The target is anaphase-promoting complex subunit 7 from Salmonidae, possibly a single domain of it: MNVIDHVRDMAAAGLHSNVRIMSGLLLTMSNNNPELFSPSQKYQLLVYHADAIFHDKEYRNAACKYNMGTAAEESSQQNF

The starting antibody Fv, with its heavy (H:) and light (L:) chains each numbered sequentially: VH: EVQLQQSGPVLVKPGASVKISCKASGYTIANHAMHWVRQSNGKSLEWIGRIVALFGLISYKHNFKDKASLTVDKSSSTAYMELHSLTSEDSAVYYCARGDFHYWGQGTTLTVSS VL: QAVVTQESALTTSPGETVTLTCRSSTGALNPLTYPNWVQEKPDHLFTGLIAGTSRRLPGVPARFSGSLIGDKAALTITGAQTEDEAIYFCALEYGDITVFGGGTKLTVL

All structures and effects here come from comparing computed models of the interface, and none is measured.

What the swaps H:F55Y and H:D100E do, basically, is reduce predicted binding. In the parent, H:Phe55 of CDR-H2 nestles among the target's Val3, Leu26, Met29, Leu36 and Phe37 and forms a backbone hydrogen bond with Val3, while H:Asp100 of CDR-H3 only grazes the target's Glu35. The variant has no reliable placement. Tyrosine may bring a hydroxyl into a greasy pocket, or glutamate may push its charge toward Glu35. The parent stays.

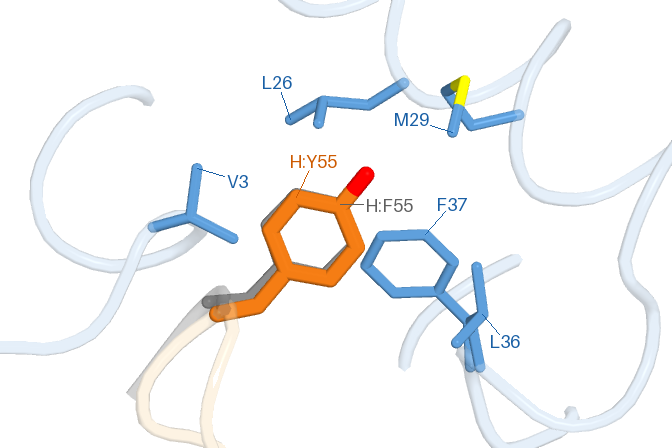
H:F55Y among the target's Val3, Leu26, Met29, Leu36 and Phe37, with the old side chain gray, the new one orange and target residues blue. Only one of the repeated predictions is pictured each time, with dashes for its possible hydrogen bonds; only those that persist from model to model count as bonds in the text.

For H:G56R, L:L32F, L:Y34N and L:G95R together, predicted binding is higher. H:Arg56 rests against the target's Asn2 and L:Phe32 of CDR-L1 against its Pro39, where the old residues hardly reached. L:Asn34 gives up the tyrosine's contact with the target's Pro34, and L:Arg95 of CDR-L3 keeps the glycine's backbone bond to Ser40. Fuller packing may outweigh the loss, though no swap can be credited alone. All four enter the new parent.

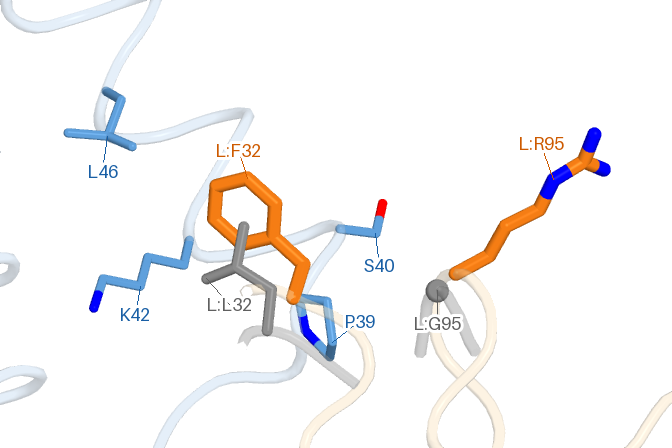
L:G95R and L:L32F near the target's Pro39, Ser40, Lys42 and Leu46.

When H:F55E, H:L57K, H:G99R and L:E93K are applied, contact with the target should weaken sharply. The parent's H:Leu57 lies against the target's Asn2, Ile4, Phe37 and Gln41, L:Glu93 leans on Pro39, and H:Gly99 skims Glu35. The model now finds no convincing arrangement. Burying charge at H:55 and H:57 is a plausible cause, since charged groups give up water at a high cost.

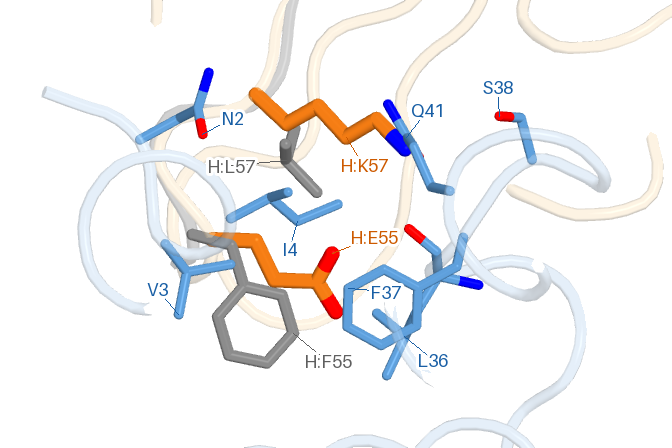
H:F55E and H:L57K, overlaid on the parent's pose, near the target's Asn2, Val3, Ile4, Leu36, Phe37 and Gln41.

Note on H:F55Y with H:L57I: predicted binding goes far down. Both swaps look conservative, yet the packing around the target's Val3 and Phe37 gives way to an uncertain pose. Isoleucine branches closer to the backbone than leucine, so this surface may be selective about shape as well as polarity.

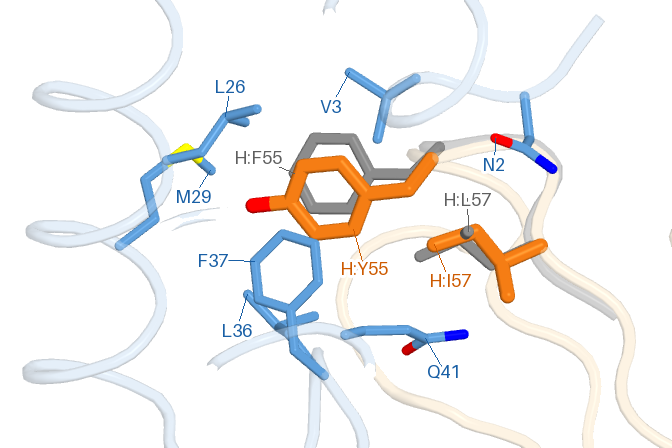
H:F55Y and H:L57I, superposed on the parent's pose, by the target's Val3, Leu26, Met29, Phe37 and Gln41.

The step pairing H:R56Y with L:R95L is worth a look, because it impairs modelled binding. The arginines' contacts with the target's Asn2 and Ser40 disappear, neither replacement finds a lasting partner, and the binder shifts position. Leucine could in principle make the same backbone bond, so its loss may reflect the overall movement.

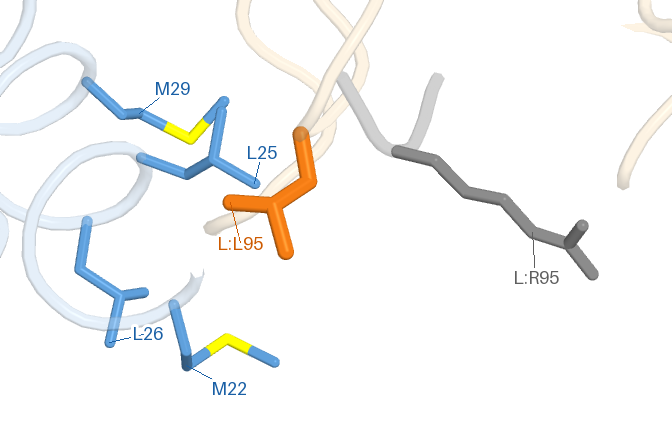
L:R95L, with the old binder overlaid on the new pose, near the target's Met22, Leu25, Leu26 and Met29.

What H:A33P and H:S59E do is lower predicted binding. H:Ala33 of CDR-H1 makes a backbone hydrogen bond to the target's Glu35, whereas proline, which has no amide hydrogen, just sits against Glu35 and Leu36. H:Val52 also loses its contact with the target's Leu36. H:Glu59 bonds to Gln41, which the serine only brushed, but that apparently does not cover the losses.

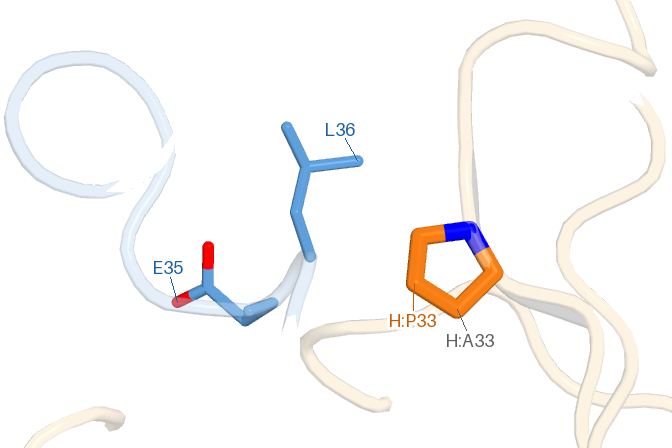
H:A33P beside the target's Glu35 and Leu36, with the old binder placed on the new pose.

For H:F55L, H:L57M, H:D100E and L:R55K, expected binding is much lower, and no dependable pose emerges. L:Arg55 in CDR-L2 has no stable target contact to lose. H:Leu55 and H:Met57 remain hydrophobic, but may fit the surface around the target's Val3 and Phe37 less well than the originals. The longer acid at H:100, near Glu35, could also contribute.

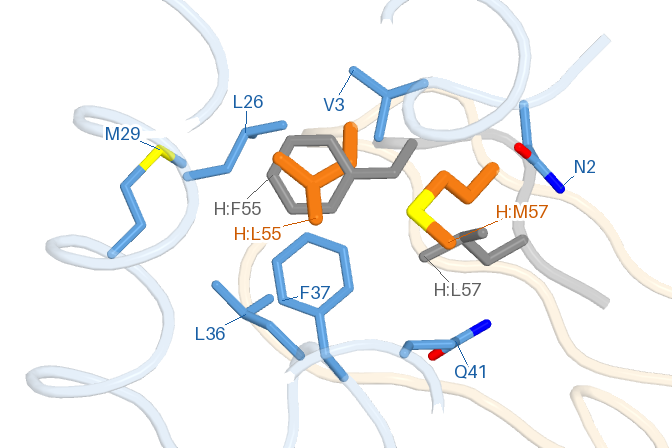
H:F55L and H:L57M with the target's Asn2, Val3, Leu26, Met29, Phe37 and Gln41.

When H:F55L and L:R95I are applied, the modelled interaction weakens greatly. This step alters both the ring in the target's hydrophobic pocket and the residue bonded to its Ser40, and the binder's position becomes uncertain. Leucine is smaller than phenylalanine and lacks its flat face, so it may leave the pocket underfilled.

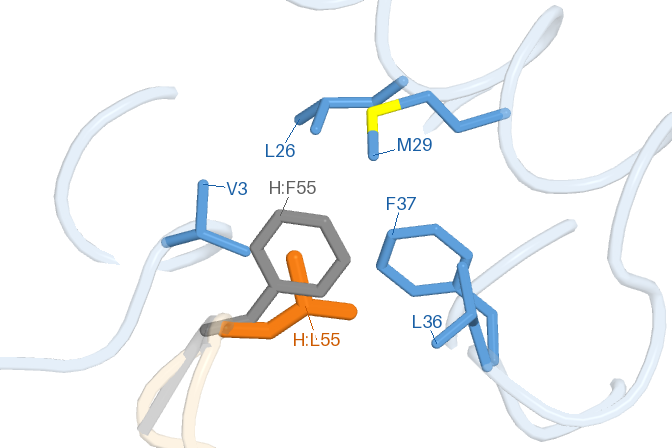
H:F55L, set onto the parent's pose, among the target's Val3, Leu26, Met29, Leu36 and Phe37.

Note on H:G99E and H:D100F: predicted binding drops steeply, leaving no trustworthy pose. Both original CDR-H3 residues merely skirt the target's Glu35, but light contact need not mean spare room. Glutamate puts like charges close together, phenylalanine adds bulk, and losing glycine may reshape this very short loop.

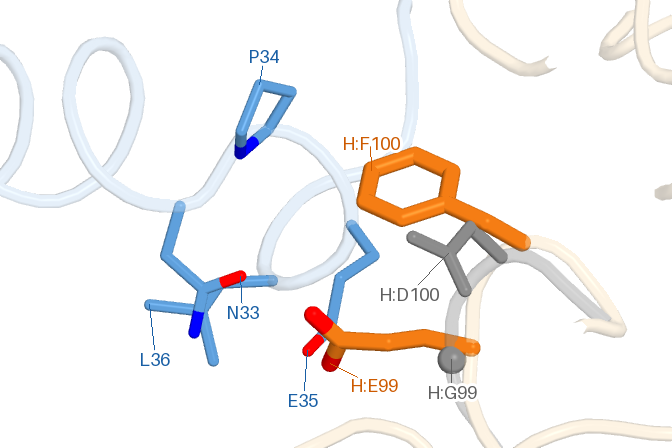
H:G99E and H:D100F, overlaid on the parent's pose, near the target's Asn33, Pro34, Glu35 and Leu36.

The step with H:L54T, H:S59G, H:G99V and H:D100S deserves a look, because it severely impairs predicted binding. In the parent, H:Leu54 grazes the target's Met29, H:Ser59 its Gln41, and the CDR-H3 pair its Glu35. Such faint contacts do not explain why the variant cannot be placed with confidence. A change in loop shape is one possibility.

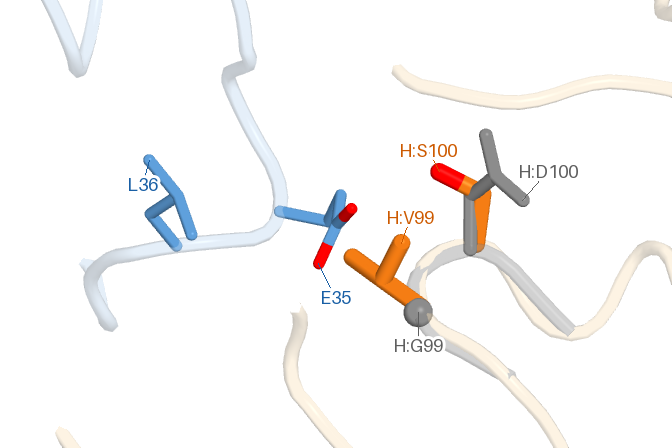
H:G99V and H:D100S, superposed on the parent's pose, beside the target's Glu35 and Leu36.

What H:L57R and L:R95V do, basically, is cut predicted binding heavily. H:Phe55 is untouched, yet no reliable pose remains. Arginine brings a long, charged chain to where leucine meets the target's Ile4 and Phe37, while valine's branching may strain the backbone that bonds to Ser40. Either could be responsible, and the parent is still the design from step 2.

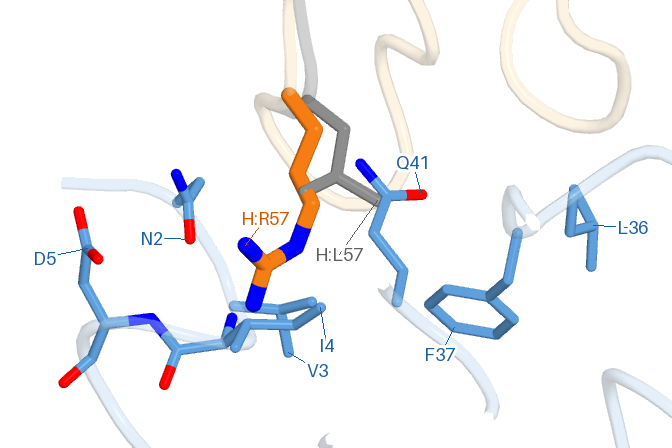
H:L57R, laid over the parent's pose, near the target's Asn2, Ile4, Asp5, Phe37 and Gln41.

For H:F101Y with L:N34R, modelled binding is higher. L:Asn34 had no consistent partner, but L:Arg34 hydrogen-bonds to the backbone of the target's Pro34 and Phe37 and lies against Pro39. Arginine's reach and multiple donors suit exposed carbonyls. H:Arg50 also gains a bond to the target's Gln41, and L:Phe32 meets Tyr43. H:101 in CDR-H3 makes no lasting contact before or after, though an indirect effect cannot be excluded. Both swaps carry forward.

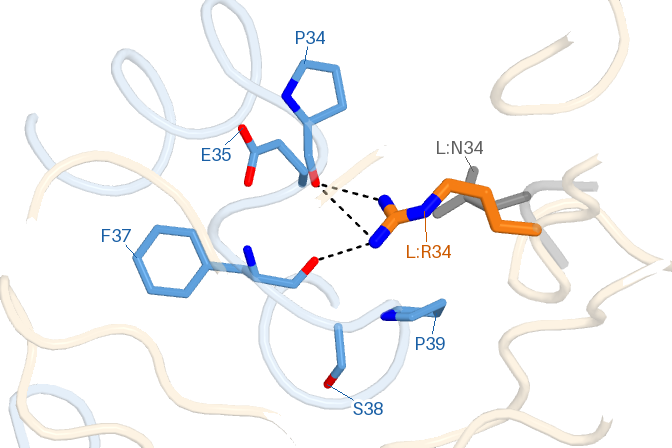
L:N34R alongside the target's Pro34, Glu35, Phe37, Ser38 and Pro39.

When H:F55A, L:R34K, L:R95W and L:D96T are applied, contact with the target should weaken dramatically. Alanine removes the pocket-filling ring, and lysine is less able than arginine to bridge backbone carbonyls. Tryptophan adds bulk where the parent bonds to the target's Ser38 and Ser40, which L:Asp96 lightly touches. With the pose unresolved, these possible causes cannot be separated.

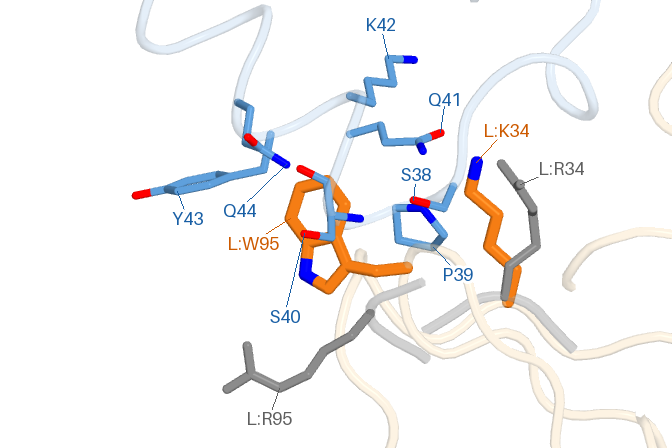
L:R95W and L:R34K, overlaid on the parent's pose, by the target's stretch from Ser38 to Gln44.

Note on H:V52G, H:F55L, H:D100N and L:E93Q: expected binding falls a long way, and the model settles on no clear pose. H:Val52 and H:Phe55 both press on the target's Leu36 in the parent, so shrinking them together probably hollows out the hydrophobic core. The other swaps remove negative charges near the target's Glu35 and Pro39, with unknown individual effects.

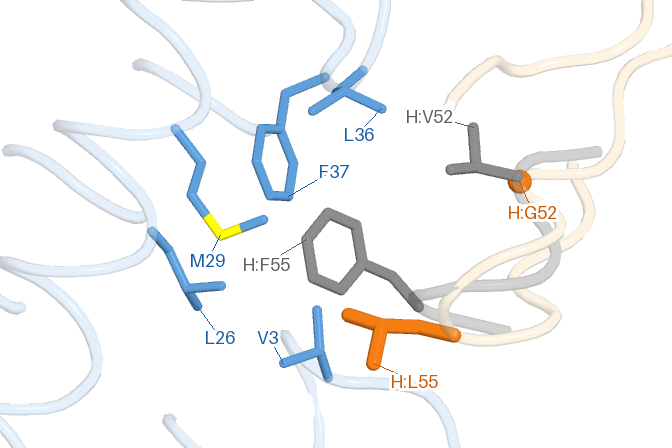
H:F55L and H:V52G, set onto the parent's pose, with the target's Val3, Leu26, Met29, Leu36 and Phe37.

H:G99V with L:R95M is worth examining, because the pair strongly impairs predicted binding. L:Met95 keeps the backbone bonds to the target's Ser38 and Ser40, and H:Val99 grazes Glu35 just as glycine did. L:Arg34 does lose its bond to the target's Phe37 backbone, but the contacts hardly account for so large a drop.

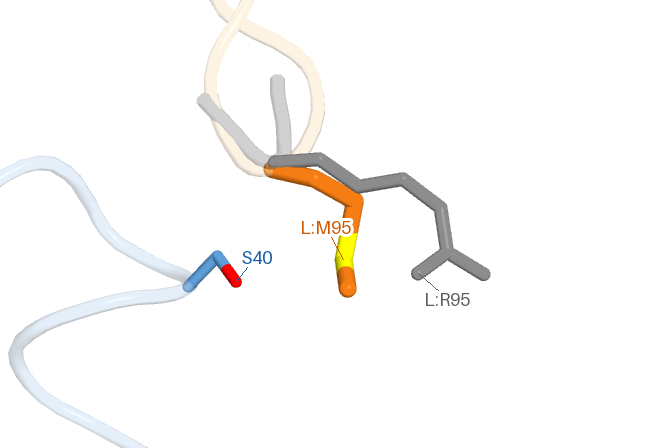
L:R95M next to the target's Ser40.

What H:H32R and L:P31F do is boost predicted binding. In CDR-H1, the histidine's hydrogen bond to the target's Glu35 becomes an arginine salt bridge, matching the acid with a dependable positive charge. In CDR-L1, phenylalanine reaches the target's Tyr43 and Leu46, a largely nonpolar surface that proline did not engage, and L:Phe32 settles against Pro39 and Ser40. These gains appear to outweigh the lost bonds from H:Ala33 to Glu35 and from H:Arg50 to Gln41. The pair joins the parent, with the credit undivided.

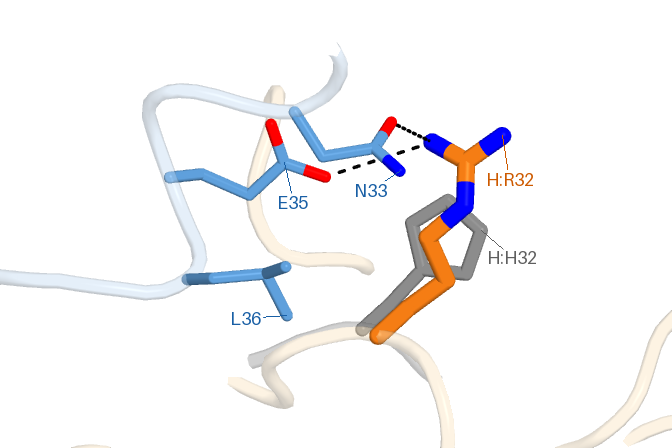
H:H32R near the target's Asn33, Glu35 and Leu36.

For H:D100Q and L:R95G, computed binding is lower. H:Gln100 fits against the target's Glu35 more closely than aspartate did. However, returning L:95 to glycine trades a backbone bond to the target's Ser38 and packing against Ser40 for glancing contacts. Arginine may help hold the loop in place in this parent, although the swaps are not tested separately.

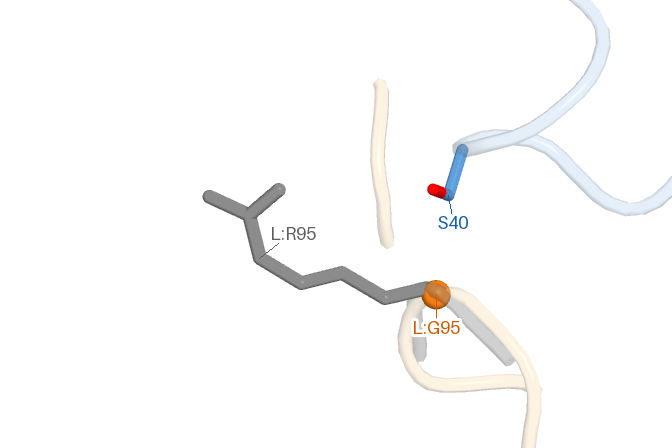
L:R95G by the target's Ser40, with the old binder overlaid on the new pose.

When H:F55V and H:S59F are applied, predicted binding weakens substantially. H:Val55 still touches the target's Val3 and Phe37, but loses Leu26, Met29, Leu36 and the backbone bond to Val3, suggesting it is too short for the pocket. H:Phe59 only brushes Gln41, like the serine. H:Arg50 trades its bonds to the target's Glu35 and Leu36 backbone for one to Gln41, and L:Phe32 leaves Pro39. New contacts from H:Asn31 to the target's Asn33 and from H:Leu54 to Met29 apparently cannot compensate.

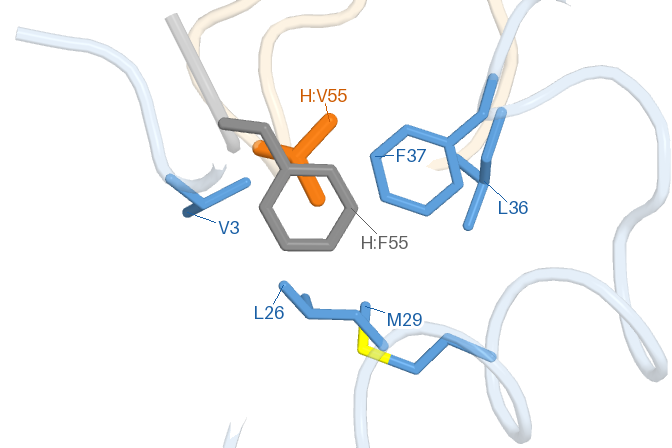
H:F55V among the target's Val3, Leu26, Met29, Leu36 and Phe37.

The best design is the one from step 16, with a confidently modelled interface and predicted binding far above the start. It differs from the start by H:H32R, H:G56R, H:F101Y, L:P31F, L:L32F, L:Y34R and L:G95R.

Its sequence is: VH: EVQLQQSGPVLVKPGASVKISCKASGYTIANRAMHWVRQSNGKSLEWIGRIVALFRLISYKHNFKDKASLTVDKSSSTAYMELHSLTSEDSAVYYCARGDYHYWGQGTTLTVSS VL: QAVVTQESALTTSPGETVTLTCRSSTGALNFFTRPNWVQEKPDHLFTGLIAGTSRRLPGVPARFSGSLIGDKAALTITGAQTEDEAIYFCALEYRDITVFGGGTKLTVL

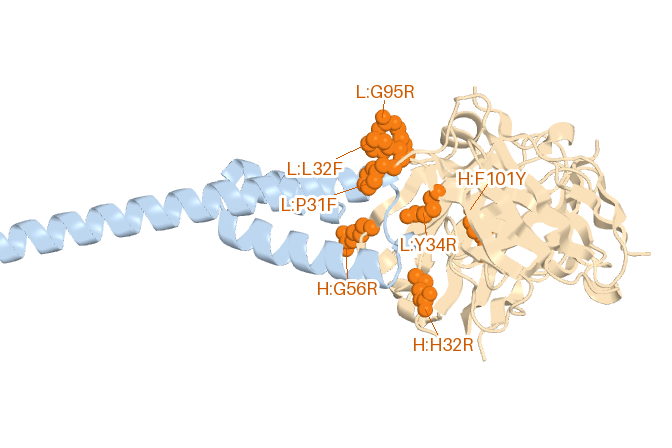
The whole final complex, with the target pale blue, the binder pale orange and side chains that differ from the start as orange spheres.

The predictions favor a hydrophobic anchor in CDR-H2: phenylalanine at H:55 in the pocket formed by the target's Val3, Leu26, Met29, Leu36 and Phe37, flanked by valine at H:52 and leucine at H:57. On the light chain, they favor aromatic rings at L:31 and L:32 against the target's Pro39, Ser40, Tyr43 and Leu46.

Between these patches, the models favor long, positive hydrogen-bond donors. H:Arg32 pairs with the target's Glu35, while H:Arg50 and L:Arg34 bond to its backbone between Pro34 and Phe37. At the edges, H:Arg56 covers the target's Asn2, and L:Glu93, L:Arg95 and L:Asp96 hold the stretch from Ser38 to Ser40.

The changes to avoid are smaller, more polar or charged residues at H:55, replacements for H:Leu57 or L:Arg95, added bulk at H:Gly99, and proline at H:33. Each appears only in combination with other swaps, so these are patterns across predictions. The favored designs keep the hydrophobic anchor and add complementary contacts around it.